Side-chain swaps in a minibinder against a cyanobacterial low-complexity protein

The surface covered by this binder was a set of loops on a low-complexity protein from Cyanophyceae, offering a hydrophobic patch, a stretch of accessible backbone and several arginines. All structures and binding effects here were estimated by modelling, and none was tested experimentally.

The target, possibly one domain of the full protein: MKLTLLSVVMLTPIWFMASAHAYSPQDLEQLRQTRACPRCDLSDAPLNQLNLSGANLREANLIRANLSQSNLSRADLSGANLDVADLRGANLTSATLTGVNLRTANLENTNLTFAGFIAANLEGASFRGARMLITNFRGAKFRLTTMPNGVVTPDRRYW

The 63-residue starting binder: SFTPKDRALATLSALINAVKKKAREVAQQIKEGPTEELEQELEALSAIYMALQIIEEEVKEIQ

Here is the predicted structure of the unmutated complex.
């Protein structure tokens, strides 16, 4: 935890009221300004409708983050934790999601063209209405996963 | 290695890479001028890509 004078001042009035665990405001500002926030705490972060194309979000904590309708094309989300995240309508074209945790995440109506989900955890995730063109699922774990046509399947080989 | 399983996996990997390369070319053409024919070609390549990945997983499981 960074303990600068500015951080302490900015934290006290806002974070005592907040759910305390929500994202780091400094990390959110870093992401907005640089599109580089590896290993950041962005849990519960309001990242909807943002242009995050090409962003570096490797290993970021994005649990319950709102990424709906954001542009994440070409973003690197490798190793990120997107458990219960809202990605509805996001553009994930050419994004890298190797080893990502997407358990129970909502990816409805996303564009996944050329996206890579190598070794991703997709248990309980919903892809209803998603566009899956040349999407790499090698080694991904499907269990109770909703496919683009709305069918829930334990294994993509039955899809 | 050069077992029949190894040769099959090498062939599948080459086919997967070739389909992906062609699909990227078609996707670039769509960006320059989308047509129904190009969109249908990309969808067909995507179906082939997925089928090849499933076959590759099954071949890897052969004892």

At the start, A23, R24 and A27 on the binder's first helix lay against target F114, and I16 against target R138. On the second helix, S46 hydrogen-bonded to the target backbone, Y49 covered target I134 and N136, and E56 and E61 formed salt bridges with target R138 and R157, respectively. Every swap was made in the binder and judged against the parent sequence, meaning the best design up to that round.

Round 1 tried L42F on the second helix, after which the binder was predicted to hold the target more tightly. The leucine had only grazed target I134, whereas the phenylalanine rested against T113, F114, L133 and I134, so the larger ring probably filled out the hydrophobic patch. Hydrogen bonds shifted too, with binder Q53 trading target N136 for the backbone of T135 and R138. L42F was carried forward.

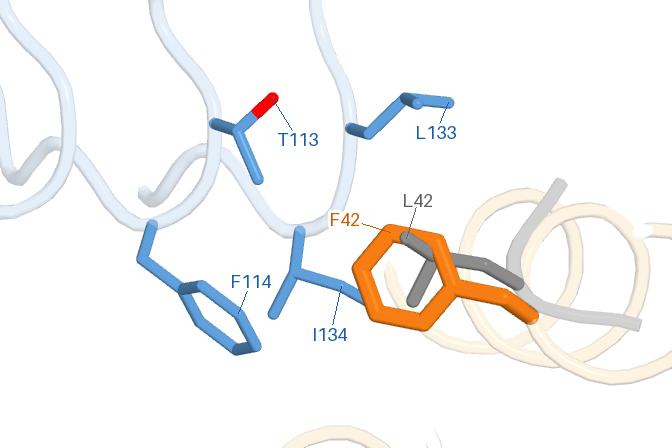
L42F beside target T113, F114, L133 and I134, with the old side chain gray, the new one orange and target residues blue. In every panel, a dashed line is a polar contact in that particular model; some don't hold up in repeat predictions, and the text doesn't count them.

Round 2 combined A23V and S46L, and predicted affinity was severely compromised. In the parent sequence, A23 sat against target F114 and I134, while S46 hydrogen-bonded to the I134 backbone. The variant could not be placed reliably. Crowding and loss of the serine hydroxyl were both plausible causes.

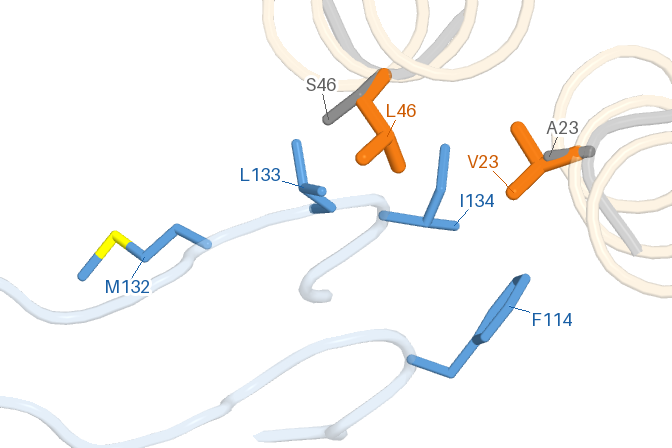
A23V and S46L laid onto the parent pose, with target F114, M132, L133 and I134.

In round 3, I16Y with Q53M was predicted to weaken binding greatly. Both original residues had touched target R138, and Q53 had hydrogen-bonded to the backbone of T135, F137 and R138. No trustworthy complex emerged. Methionine cannot replace those amide bonds, although the bulky tyrosine may also have contributed.

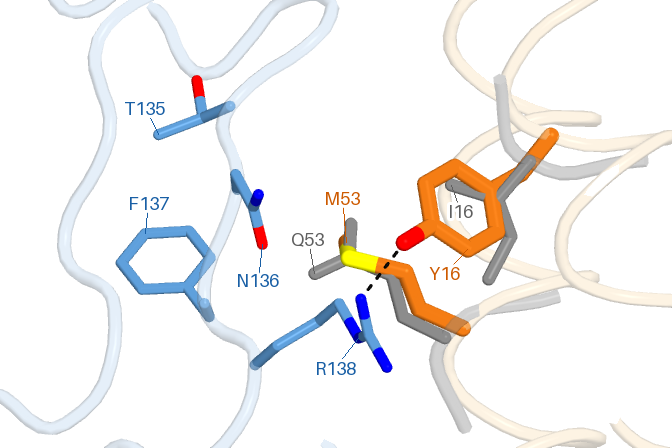
I16Y and Q53M with target T135, N136, F137 and R138.

Round 4 brought K20R and A23F, which made a far poorer predicted binder than the parent sequence. K20 had only brushed target F114 and I134, the pair against which A23 nestled. The variant's binding mode was uncertain, but a ring in the alanine's place may have held the helix off the patch.

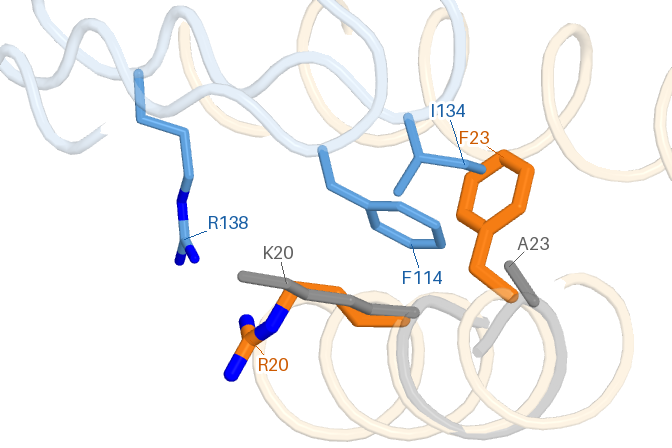
K20R and A23F laid onto the parent pose, with target F114, I134 and R138.

Round 5 paired F2N with K20Y, and computed affinity improved greatly over the parent sequence. Binder position 2, in a loop, had no lasting target contact with either side chain. Y20 settled against target F114 and I134, which the lysine had hardly reached. That made aromatic packing the likelier explanation, though the swaps were not tested separately. Both were carried forward.

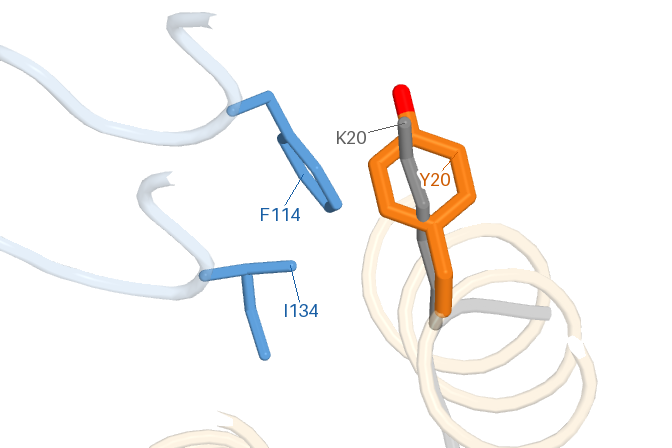
K20Y with target F114 and I134.

The round 6 variant, I54Y with E56D, seemed a weaker binder when modelled with the target. Position 54 moved from target W159 to R157. The shorter aspartate lost the salt bridge to target R138, which also lost its packing against binder I16 and Q53 and ended up near the like charge of binder K60. Disruption around that arginine could account for the decline.

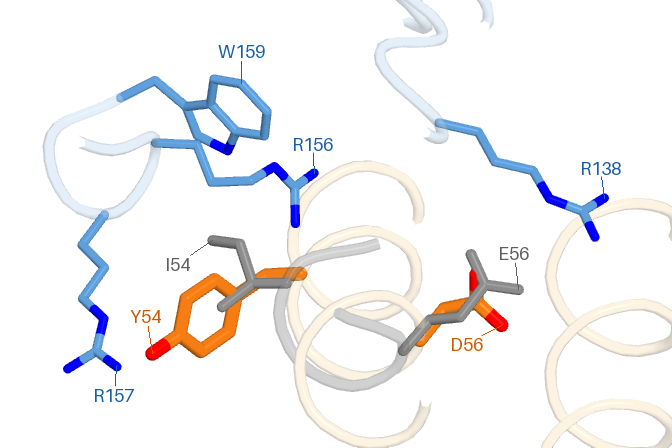
I54Y and E56D with target R138, R156, R157 and W159.

After Q53A and E56Q in round 7, the binder was expected to hold on much more loosely than the parent sequence. Alanine gave up the hydrogen bonds to the backbone of target T135, F137 and R138, and neutral Q56 could not keep the R138 salt bridge. Two polar anchors went at once, so their shares of the loss were unclear.

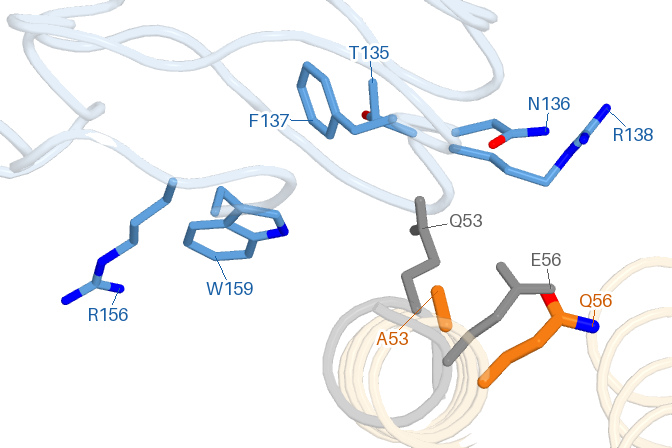
Q53A and E56Q with target T135, N136, F137, R138, R156 and W159.

Round 8 tried S46L with Y49V, and modelled affinity was badly compromised. The swaps removed the hydroxyl that could bond to the target I134 backbone and the ring that covered I134, T135 and N136. No dependable arrangement was found. S46L had now appeared in two large losses, but never alone.

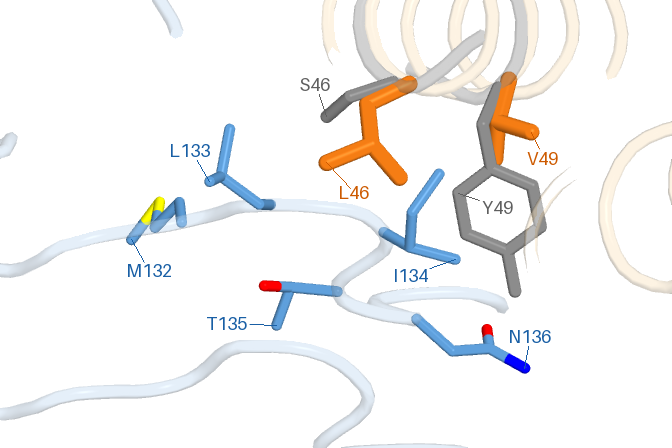
S46L and Y49V laid onto the parent pose, with target residues M132 through N136.

In round 9, A23I alone was predicted to weaken binding sharply. Alanine had fitted against target F114 and I134, while the isoleucine variant had no convincing placement. This isolated position 23 and suggested that there was room for little more than a methyl group, however hydrophobic the surroundings.

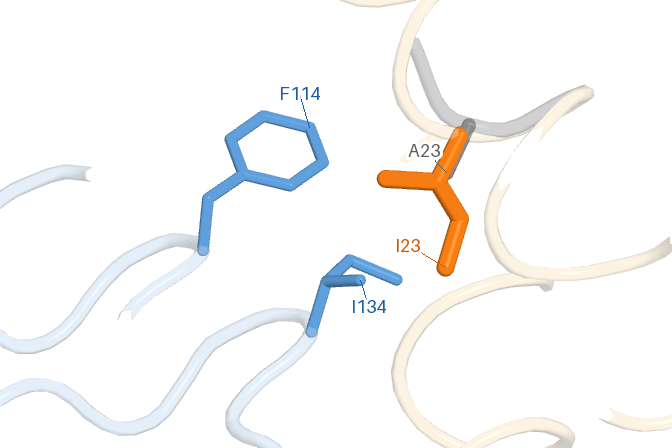
A23I laid onto the parent pose, with target F114 and I134.

Round 10 tested R24K, giving a binder computed to be about equivalent to the parent sequence. Lysine stayed against target F114 but lacked the arginine's hydrogen bond to S94, which therefore seemed dispensable. The swap was not kept.

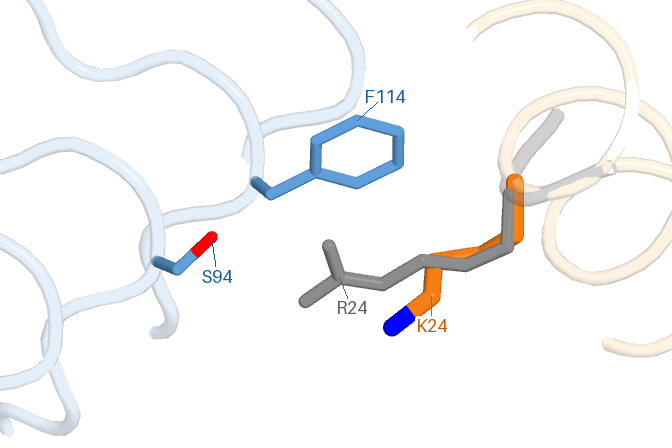
R24K with target S94 and F114.

With N17K and A27H in round 11, predicted affinity stayed near that of the parent sequence. Position 17 lost a marginal contact with target R138. Histidine touched target F114 as A27 had, while binder A23 slipped off that ring. Position 27 apparently had space for a larger residue, but neither swap was adopted.

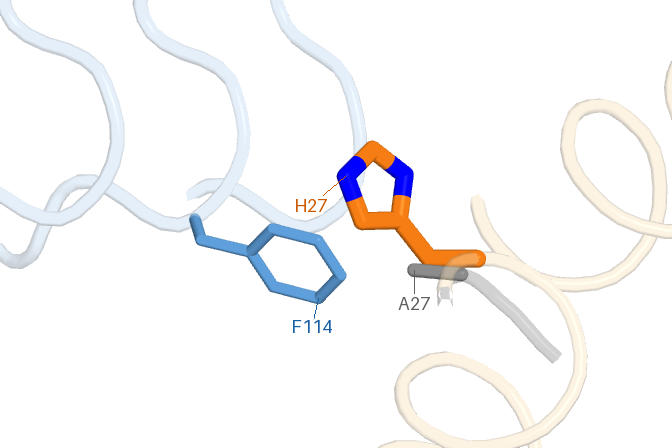
A27H with target F114.

Modelled in complex, the round 12 variant carrying R24H and E58Q appeared to be a weaker binder. Histidine kept contact with target F114 but lost the S94 bond, and position 58 lost a faint contact with target R157. Since lysine had shed the same bond without apparent cost, the contacts did not readily explain this result.

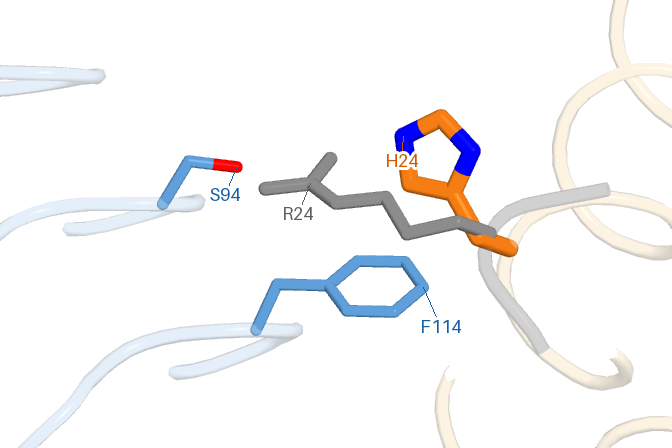
R24H with target S94 and F114.

After E57D and E58W in round 13, the binder was predicted to hold on about as tightly as the parent sequence. E57 had leaned on target R156 and E58 had skimmed R157, whereas neither replacement engaged the target consistently. Those contacts seemed to matter little, and the parent sequence stayed unchanged.

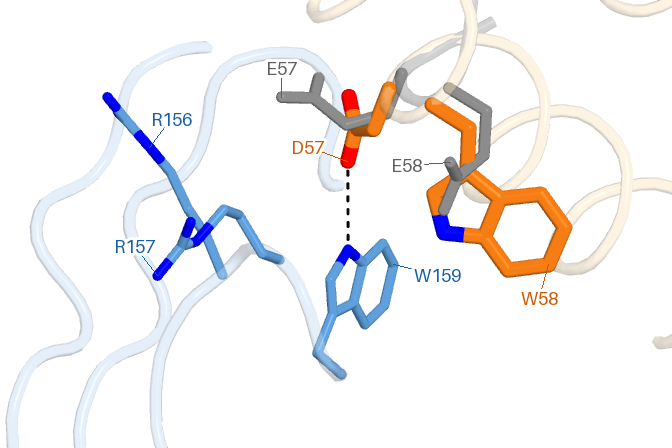
E57D and E58W with target R156, R157 and W159.

Round 14 tried I16E, and computed affinity was compromised. An acid near target R138 might have formed a salt bridge, but the glutamate scarcely met it, and binder Q53 lost its packing there too. A new bridge from binder E58 to target R157 did not compensate. Isoleucine probably served by supporting the arginine's nonpolar stem.

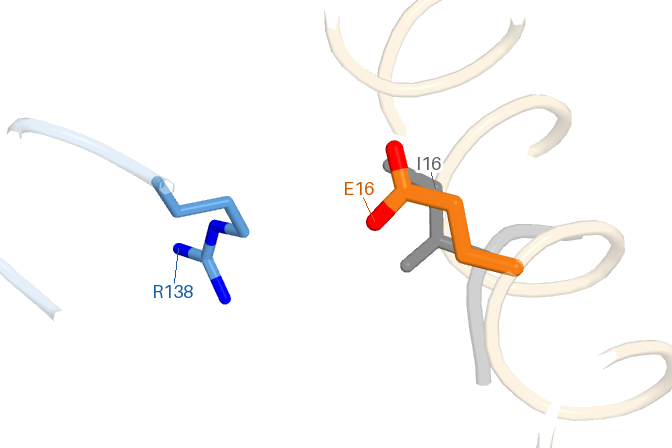
I16E with target R138.

In round 15, N17D with A23W was predicted to weaken binding drastically. N17 had made only glancing contact with target R138, while A23 lay directly against F114 and I134. The complex could not be modelled with confidence, as with every other enlargement of position 23, again suggesting crowding.

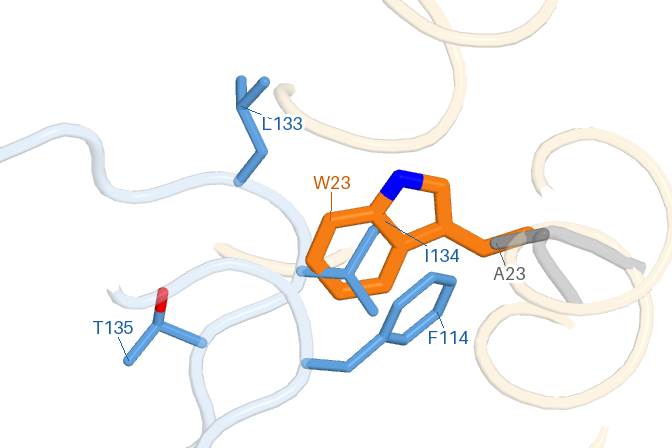
A23W laid onto the parent pose, with target F114, L133, I134 and T135.

Round 16 combined F42L and Y49I, making a much poorer predicted binder than the parent sequence. Leucine kept target L133 and I134 but let go of T113 and F114, and isoleucine reached I134 without T135 or N136. Binder Y20 drifted from target F114 to N136, and Q53 lost backbone bonds. The two rings may have helped position their neighbours as well as covering the target.

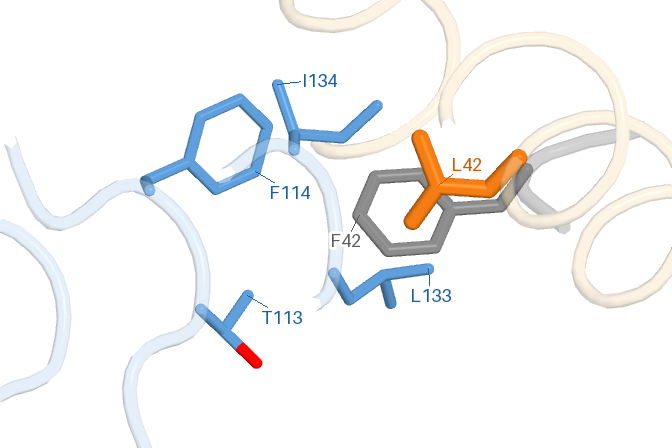
F42L with target T113, F114, L133 and I134.

With Y49T and I54M in round 17, expected affinity fell far below that of the parent sequence. Threonine hardly reached target I134, and position 54 moved from target W159 to Y158. Binder Y20 again left target F114 for N136. Seeing that shift twice pointed toward the missing Y49 ring, though no variant isolated it.

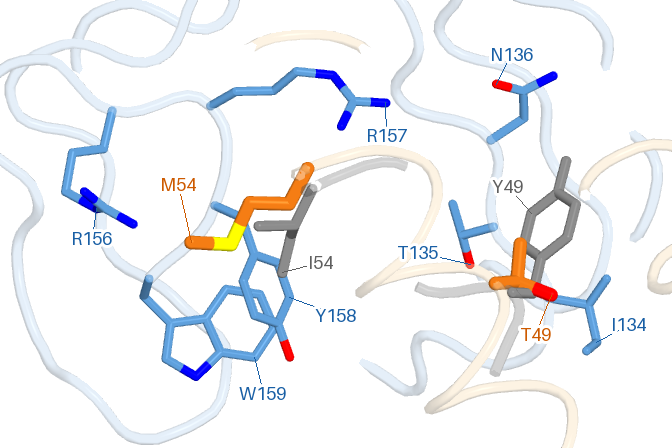
Y49T and I54M with target I134, T135, N136 and R156 through W159.

The round 18 variant, S13D with E57Q, seemed a stronger binder in the modelled complex. On the first helix, the serine's hydrogen bond to target R138 became an aspartate salt bridge. Position 57 exchanged packing on target R156 for a light touch on R157. The added charge pair was the more plausible cause, but the swaps came together, and both were kept.

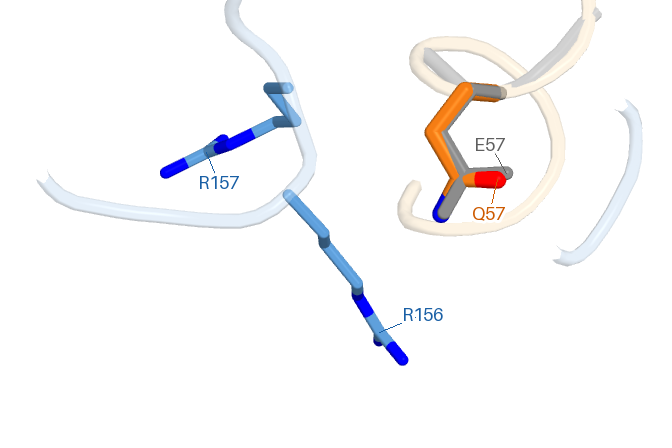
E57Q with target R156 and R157.

The best design overall carried F2N, S13D, K20Y, L42F and E57Q. It was predicted to bind far better than the start, with a confidently modelled interface.

Its sequence: SNTPKDRALATLDALINAVYKKAREVAQQIKEGPTEELEQEFEALSAIYMALQIIEQEVKEIQ

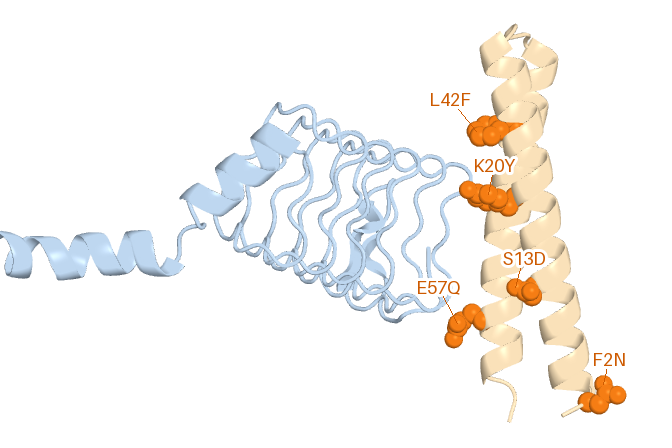
The whole final complex, with the target pale blue, the binder pale orange and side chains that differ from the start as orange spheres.

For this target, the predictions favored aromatic side chains at binder positions 20, 42 and 49. Y20 and F42 shared target F114 and I134, and Y49 extended the coverage along T135 and N136. Within that same patch they favored alanine at position 23, since every variant with something larger fared far worse. Binder positions 24 and 27 were more forgiving, accepting lysine and histidine, respectively.

Along the target's backbone, the models favored hydrogen-bonding side chains, a small serine at binder position 46 and a glutamine at 53, although that evidence came from paired swaps. Around target R138, they favored aspartate at binder position 13, the longer glutamate at 56 and nonpolar isoleucine at 16. The changes to avoid, by these predictions, were adding bulk at 23, trimming the aromatic rings, making 46 or 53 nonpolar, shortening or neutralizing E56, and putting an acid at 16 just because an arginine lay nearby.